# Designing a minibinder against a Haloferacales integrase

How does a small protein settle onto a surface crowded with arginine and lysine? These side chains offer positive charge at their tips and hydrocarbon along their stems, but they are flexible and well solvated, so a partner must repay the cost of ordering them and displacing water. That is the problem posed by this site on a site-specific integrase from Haloferacales.

Target sequence: MENLKYNAAFLFAATSSLRSSELCQLTMDDTDEDKRMIVPEKESSTEQTWVTFYNDEAAEAFEAFKPERDPDDERVFQTTKQPLNRKFRHVSEEVGVKVTVQKLRRWFATEMSRCGVDAKYIDAFCGRTKSSVLEEYYLDYSPERLREIYDEAGITVLE

Starting binder, 93 residues: SHLNLKKGGSKEELAKYYDEVYNAQKSGELKKEMLEELLEYLLEVAETDPKVSKDMKIQISVALNDALDVDDDDPEDKEIFFEDLSDLIEEVN

This is the structural model for those sequences.
Amino acid sequence: MENLKYNAAFLFAATSSLRSSELCQLTMDDTDEDKRMIVPEKESSTEQTWVTFYNDEAAEAFEAFKPERDPDDERVFQTTKQPLNRKFRHVSEEVGVKVTVQKLRRWFATEMSRCGVDAKYIDAFCGRTKSSVLEEYYLDYSPERLREIYDEAGITVLE
Amino acid sequence: SHLNLKKGGSKEELAKYYDEVYNAQKSGELKKEMLEELLEYLLEVAETDPKVSKDMKIQISVALNDALDVDDDDPEDKEIFFEDLSDLIEEVN
């Protein structure tokens, strides 16, 4: 029961570069399942909108987890940071490879870099874009363009 | 600042700052700013060492951003982050 939740959370972390806090705060309204797109909740209309994505491996794992969700709780993973991190530690000990959300974010960034993705797009996926200087980069950060870049990179976890 | 960081990106000073953070954790005095400062120094060390790869510098930059997510009121959160940071420092060395 708990394993399906954390398998989905693991694949979301690896393929969307969300931090532990964002994984725990993510709601179904932040998620477009048809586009496999995530728009984490922003605090105000003047802040830069963060857009990231997840792949088909993560989507499949989430479909397997969905029946276990409390329908009255709008959060995607319906957990908090401490249980999430404790589960990752437990699994890491079982498989002999240390896995944390932080290491998955670092893995995501390096895999995107190895696929030739421009650092500014990697920053955008990871939620690090500074809105005050975007014009100097001459880059298109539209969701449609970000989707193209994401799909072209074609990152996978389970292979 | 919590660590009196010297300029220069020295591995000897990095080890000293690591020990200060380690001792703060053992005494229950670890603050998330100490983790941020240690990472900032690690980045300086990495930037001044030509043997440190581009991928490693990317990983250090991501780790520094992740420090913002650390809950200073949660000792376990800080412990997990420090363990990951310790691994990263070993990779730089």
């Amino acid at each position: 029961m708990e394993n399906l939740k954390y398998n989905a959370a693991f694949l979301f972390a690896a393929t969307s570069s969300l931090r532990s806090s964002e994984l725990c705060q993510l709601t179904m309204d932040d998620t477009d399942e048809d586009k496999r797109m995530i728009v984490p909740e922003k605090e105000s209309s003047t802040e830069q909108t963060w857009v990231t994505f997840y792949n088909d491996e993560a989507a499949e794992a989430f479909e397997a987890f969905k029946p276990e969700r409390d329908p009255d709780d709008e959060r995607v993973f319906q957990t908090t940071k401490q249980p999430l991190n404790r589960k990752f530690r437990h699994v890491s000990e079982e498989v002999g490879v240390k896995v944390t959300v932080q290491k998955l974010r670092r893995w995501f960034a390096t895999e995107m870099s190895r696929c030739g993705v421009d650092a500014k797009y990697i920053d955008a996926f990871c939620g690090r874009t500074k809105s005050s200087v975007l014009e100097e980069y001459y880059l298109d950060y539209s969701p449609e363009r970000l989707r193209e870049i994401y799909d072209e990179a074609g990152i996978t976890v389970l292979e | 600042s919590h660590l009196n960081l010297k300029k220069g990106g020295s591995k000897e000073e990095l080890a000293k700052y690591y020990d200060e953070v380690y001792n703060a954790q053992k005494s229950g005095e670890l603050k998330k700013e100490m983790l941020e400062e240690l990472l900032e120094y690690l980045l300086e060390v990495a930037e001044t060492d030509p043997k440190v790869s581009k991928d490693m510098k990317i990983q250090i930059s991501v780790a520094l951003n992740d420090a913002l997510d650390v809950d200073d009121d949660d000792p376990e959160d800080k412990e997990i982050f420090f363990e990951d940071l310790s691994d990263l420092i070993e990779e730089v060395n």

All structures and outcomes here are computed, with each effect reflecting how a predictive model rates the interface, and none is measured.

The starting binder uses helices 3 and 4. Helix 3 runs past the target's R19, R105, R106, A109 and T110, while helix 4 faces its K81, N85, R89, K98 and K103. Each mutant is made from, and compared with, the best design so far. Substitutions are always in the binder.

## 1. A63V, N65D and E79D

Together, A63V, N65D and E79D are predicted to leave binding about the same. On helix 3, N65 hydrogen-bonds to the target's R19 and R105, whereas D65 forms salt bridges with both and with R128. Position 63 still only grazes target R106, and position 79 on helix 4 has no lasting contact. Elsewhere, salt bridges are both gained and lost. New ion pairs may simply be worth little more than the interactions they replace. The starting design stays.

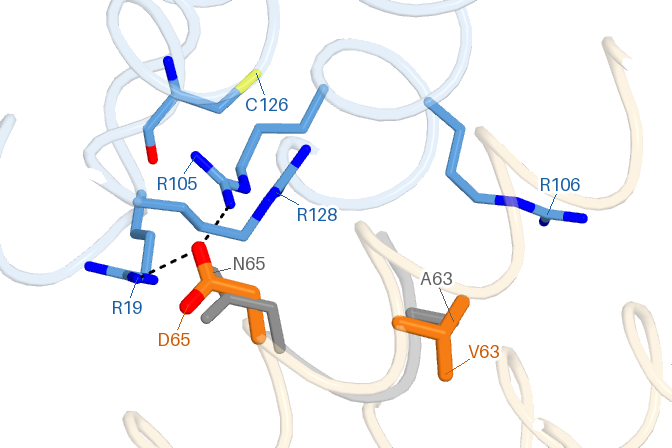
N65D and A63V near target R19, R105, R106 and R128, with old side chains gray, new ones orange and target residues blue. In every panel, a dashed line is a polar contact in that particular model; only those that persist from model to model count as bonds in the text.

## 2. L64I and L88I

The pair L64I and L88I is predicted to weaken binding. Position 64 on helix 3 has no regular target contact, and position 88 on helix 4 rests against target R106 with either side chain. The binder's E83 loses its salt bridge to target R89, but that also happens harmlessly in mutant 1. The contacts explain little, although β-branched isoleucine generally suits helices less well than leucine. Neither is kept.

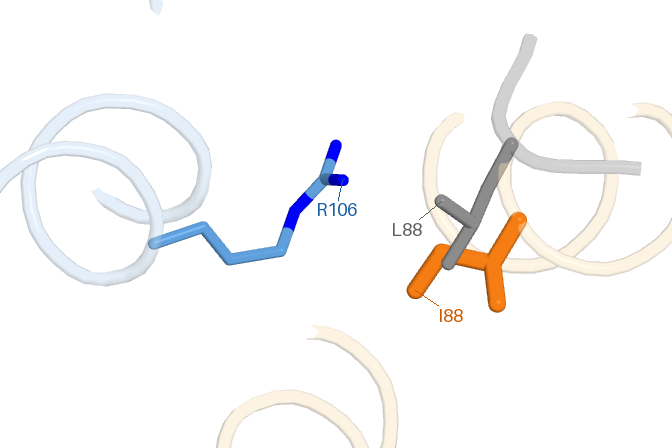
L88I beside target R106.

## 3. S61D, V62Y and D74L

Combining S61D, V62Y and D74L is predicted to destabilize the complex greatly, and no reliable binding arrangement emerges. Beforehand, V62 on helix 3 lies against the target's R105 and R106, S61 just brushes R128, and D74 sits in a loop without a steady partner. Tyrosine may be too bulky for valine's space, but the three effects cannot be separated. The mutant is dropped.

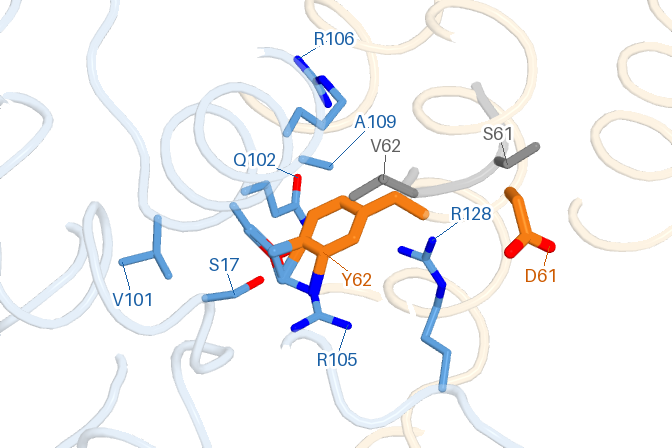
V62Y and S61D with target residues including R105, R106, A109 and R128.

## 4. D77N and L88I

With D77N and L88I, both on helix 4, predicted binding weakens sharply and the binder's placement becomes uncertain. Asparagine removes the charge that D77 uses to pair with target K81. L88I, beside target R106, did less harm in mutant 2, so suspicion falls on the lost salt bridge, though D77N is not tested alone. The starting design remains the best so far.

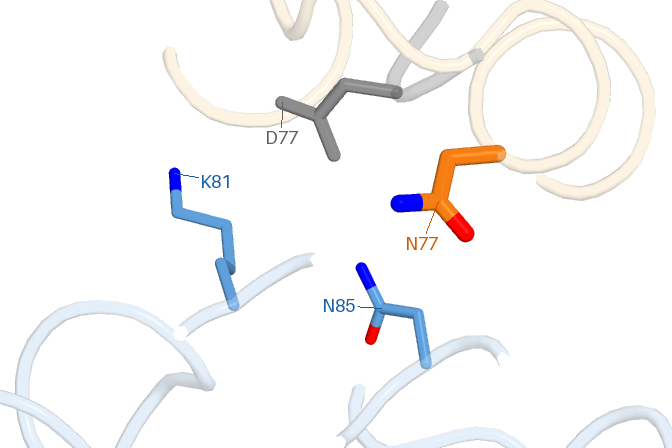
D77N near target K81 and N85.

## 5. L68D

On its own, L68D is predicted to stabilize the complex. The leucine on helix 3 has no consistent target contact, and the aspartate only just reaches target R19, while binder N65 loses its hydrogen bond to that arginine. No new bond accounts for the gain. Plausibly, a carboxylate suits the positive surroundings better than an unused hydrophobic group does. L68D is carried forward.

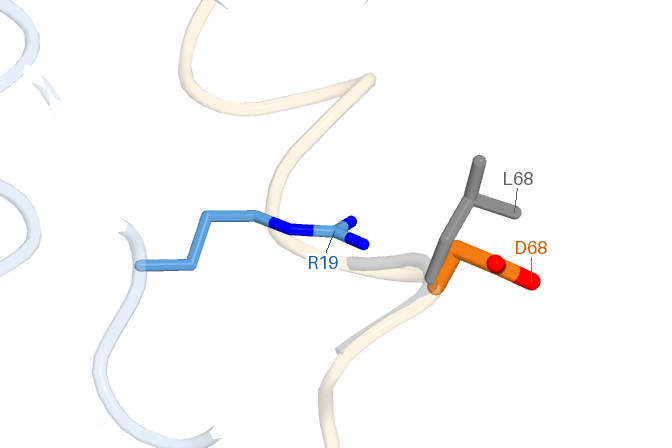
L68D next to target R19.

## 6. D84N

The substitution D84N is predicted to have essentially no effect on binding. Both residues at this helix 4 position hydrogen-bond to and lie against target T100. The asparagine gives up contact with target K103 and instead touches and hydrogen-bonds to Q102. A neutral amide apparently serves about as well as a charge here. The best design so far keeps D84.

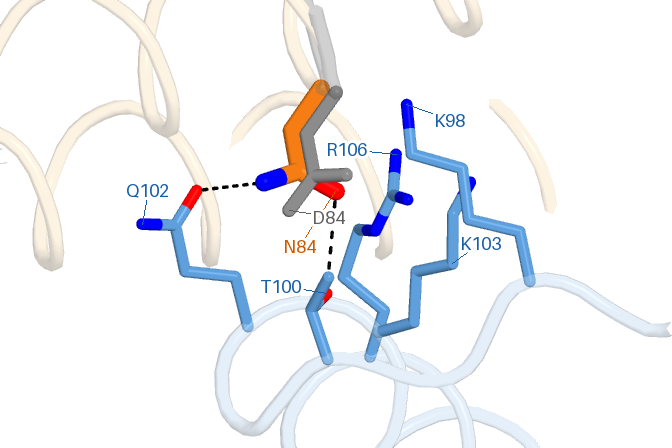
D84N among target K98, T100, Q102, K103 and R106.

## 7. E36Q, L39A and D87E

E36Q, L39A and D87E are jointly predicted to strengthen binding. Positions 36 and 39, on helix 2, make no persistent target contact. On helix 4, E87 retains the aspartate's salt bridges to target K98 and K103, perhaps more comfortably with its extra methylene. Binder D69 gains a hydrogen bond to the backbone of target S20, and binder E76 and E83 switch salt-bridge partners. No one substitution can be credited, and all three are carried forward.

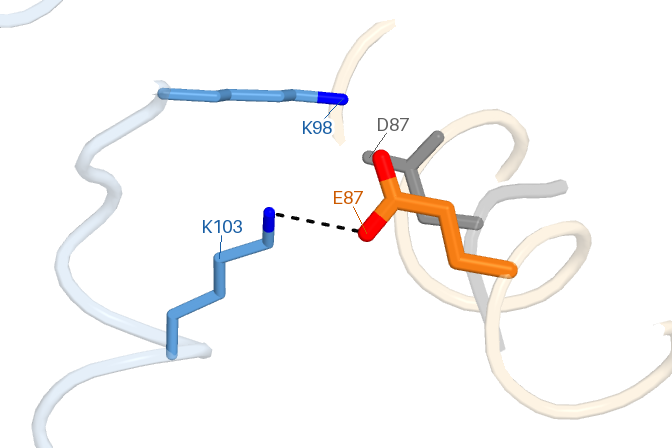
D87E with target K98 and K103.

## 8. V62E

V62E is predicted to weaken binding drastically, leaving no dependable model of the complex. An acid might seem a natural match for the target's R105 and R106, but valine serves as a compact nonpolar surface against them. Since tyrosine here also accompanied a large loss, this helix 3 position probably has little room for a longer, more polar side chain. V62 stays.

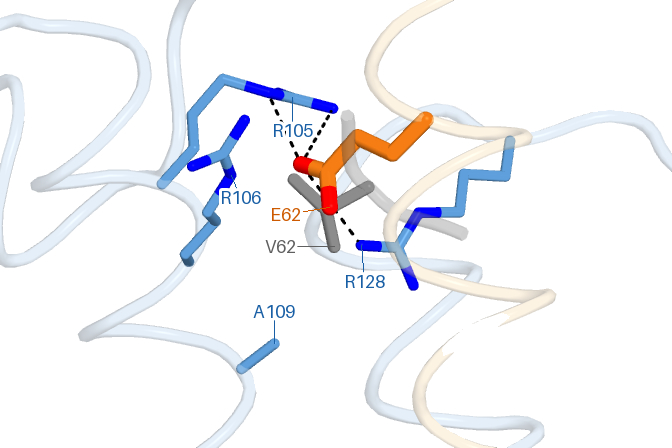
V62E near target R105, R106, A109 and R128.

## 9. S61A

Predicted stability is about unchanged by S61A. In the best design so far, this helix 3 serine has a backbone-mediated hydrogen bond with target R128, which alanine merely skims. Elsewhere, binder I80 gains contact with target T100, while binder D68 comes near the like-charged target E47. Either these shifts offset each other or the hydrogen bond matters little. S61A is not adopted.

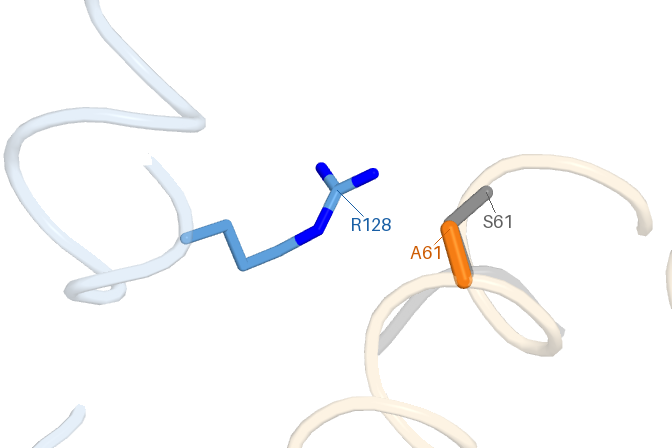
S61A beside target R128.

## 10. I80V

Trimming the side chain with I80V is predicted to destabilize the complex. From helix 4, isoleucine sits against target N85, whereas valine makes only glancing contact with target R89, T100 and Q102. Binder D69 also loses its bond to the backbone of target S20. The extra carbon likely fills space and helps seat the helix, so I80 is retained.

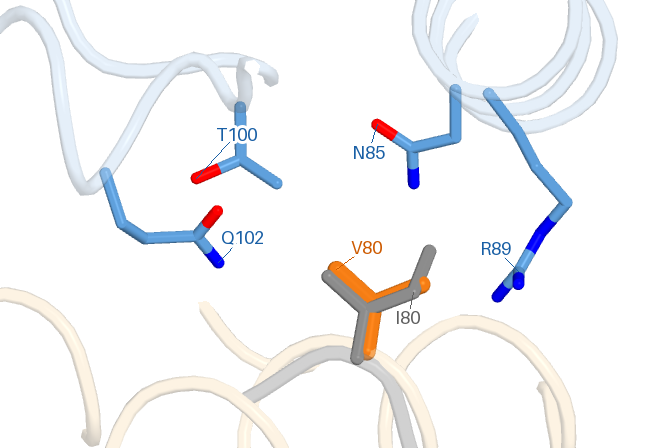
I80V among target N85, R89, T100 and Q102.

## 11. D69Q and D77I

D69Q with D77I is predicted to weaken binding severely. On helix 3, D69 forms salt bridges with target R19 and K81 and hydrogen-bonds to the backbone of S20 and S21. Glutamine keeps only the contact with R19 and a hydrogen bond to S21. On helix 4, I77 abandons the salt bridge to target K81 and scarcely reaches Q102. Stripping that lysine of its acidic partners is a likely cause, though each substitution's share is unknown. Both are discarded.

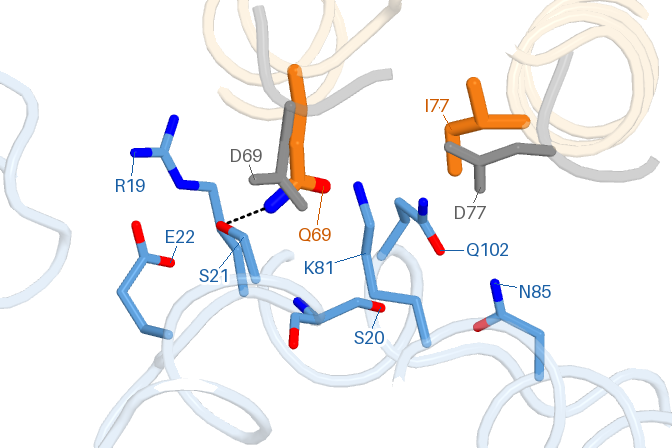
D69Q and D77I with target residues including R19, S20, S21, K81 and Q102.

## 12. F81M and D84N

Paired on helix 4, F81M and D84N are predicted to stabilize the complex. Binder position 81 touches target Q102 only lightly, before and after. Position 84 leaves the target's K98, T100 and K103 to hydrogen-bond with Q102 and R106. Binder E87 adds a salt bridge to R106, and binder D55 and Q59 gain hydrogen bonds to target S113 and T110. D84N alone was neutral in mutant 6, so the benefit may come from methionine, the pairing or the changed background. Both are carried forward.

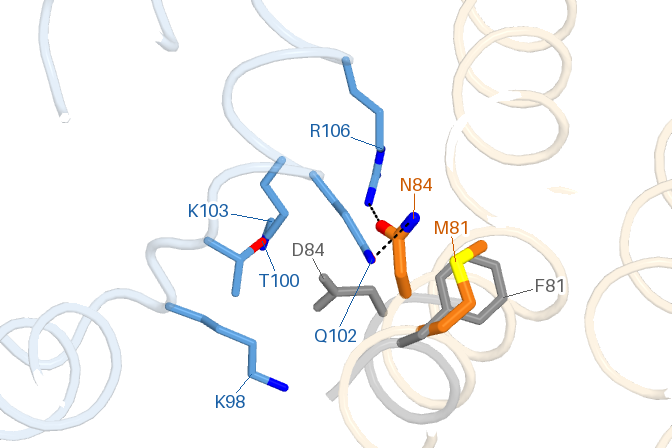
D84N and F81M near target K98, T100, Q102, K103 and R106.

## 13. N84K and E87D

A large destabilization of the complex is predicted for N84K with E87D, and the binder cannot be placed with confidence. Lysine replaces the amide that bonds to target Q102 and R106, bringing positive charge into a basic patch. E87D shortens the helix 4 acid that pairs with target K98, K103 and R106. Earlier designs accommodate D87, making repulsion from K84 the likelier explanation. Neither is kept.

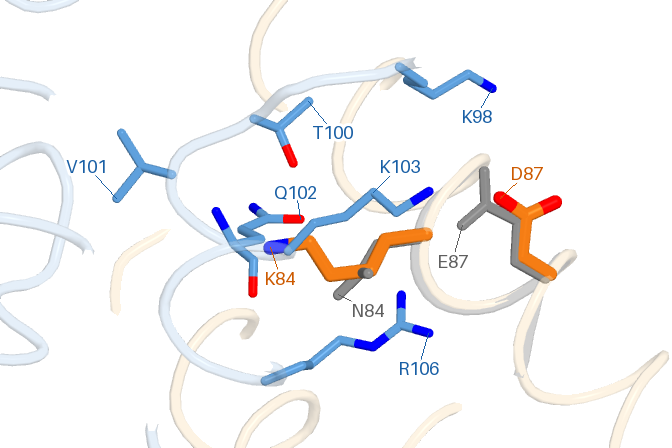
N84K and E87D overlaid on the earlier design's pose, near target K98, Q102, K103 and R106.

## 14. K54R, D66E and D74R

The combination K54R, D66E and D74R is predicted to weaken binding greatly, with no trustworthy arrangement found. On helix 3, K54 hardly meets target S113, but D66 nestles against target Q102 and R105 and ion-pairs with the latter. Loop residue D74 now hydrogen-bonds to target Q82. A longer acid at 66 might fit poorly, and arginine at 74 reverses a charge near a basic surface. Either could contribute, and the mutant is set aside.

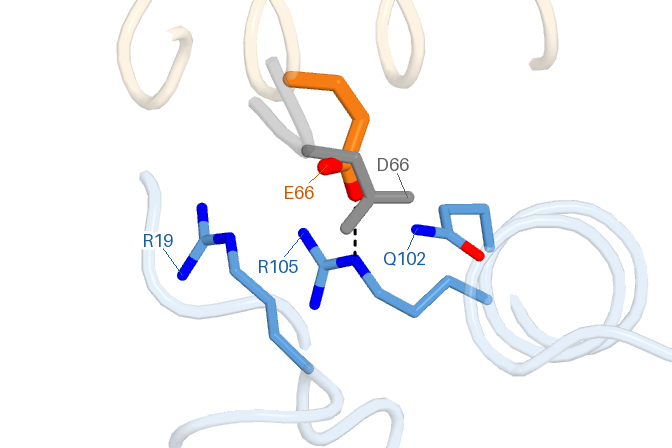
D66E near target R19, Q102 and R105.

## 15. D55E, N65D and N84D

Introducing D55E, N65D and N84D is predicted to destabilize the complex. On helix 3, E55 loses the aspartate's contact with target T110 and its hydrogen bond to S113, while D65 forms salt bridges with target R19 and R105. On helix 4, D84 pairs with target R106 but lets go of Q102. The added salt bridges seemingly fail to make up for the lost close contacts. The best design so far is unchanged.

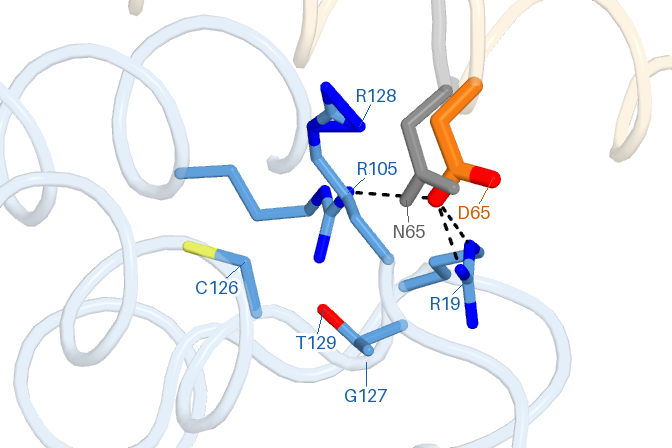
N65D with target residues including R19, R105 and R128.

## 16. D55L, D69E and M81I

Predicted binding weakens dramatically with D55L, D69E and M81I, and the model finds no convincing placement. On helix 3, leucine cannot reproduce D55's side-chain hydrogen bonding to target S113. Glutamate preserves D69's charge but may overshoot its network with target S20, S21 and K81. On helix 4, isoleucine replaces a methionine that has little target contact. The cause is unresolved, and none is kept.

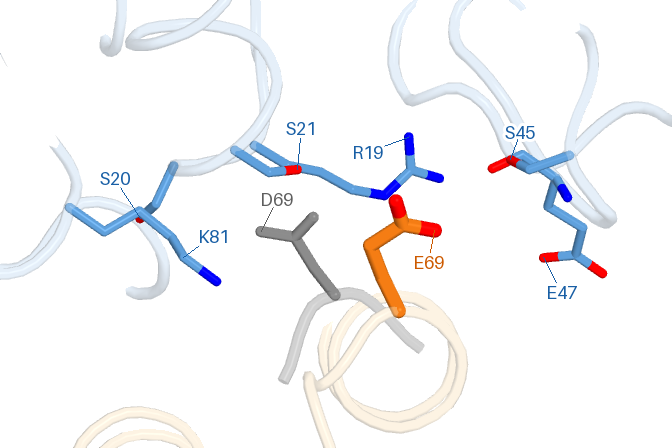
D69E near target R19, S20, S21 and K81.

## What this target wants from a binder

The best design overall is mutant 12, which carries E36Q, L39A, L68D, F81M, D84N and D87E. Its modelled interface is confident, and it is predicted to bind far more strongly than the starting design.

Final binder: SHLNLKKGGSKEELAKYYDEVYNAQKSGELKKEMLQELAEYLLEVAETDPKVSKDMKIQISVALNDADDVDDDDPEDKEIMFENLSELIEEVN

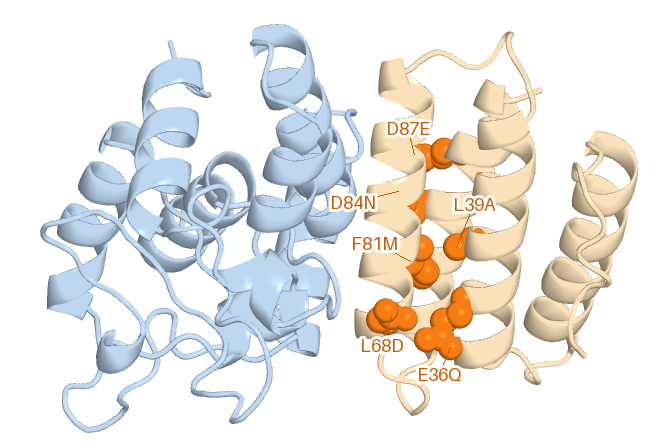
The whole final complex, with the target pale blue, the binder pale orange and side chains that differ from the start as orange spheres.

The predictions favor well-placed acids on binder helices 3 and 4: D69 at the target's S20, S21 and K81, D77 at K81, D66 at R105, and E87 among K98, K103 and R106. Aspartate is also preferred to leucine at binder position 68, near target R19.

Between the charges, they favor fitted nonpolar side chains, especially V62 against target R105 and I80 against N85 and T100, with I58 and L88 resting on target A109 and R106. Hydrogen bonds from binder D55, Q59, N65 and N84 complete the interface, and positions 65 and 84 do not appear to need a charge.

The predictions argue against enlarging or charging V62 and against shortening I80. With less certainty, because these substitutions come in groups, they also disfavor neutralizing D69 or D77, lengthening D55, D66 or D69, and placing positive charge at 74 or 84. On this basic surface, they favor an acid only where its length and position fit.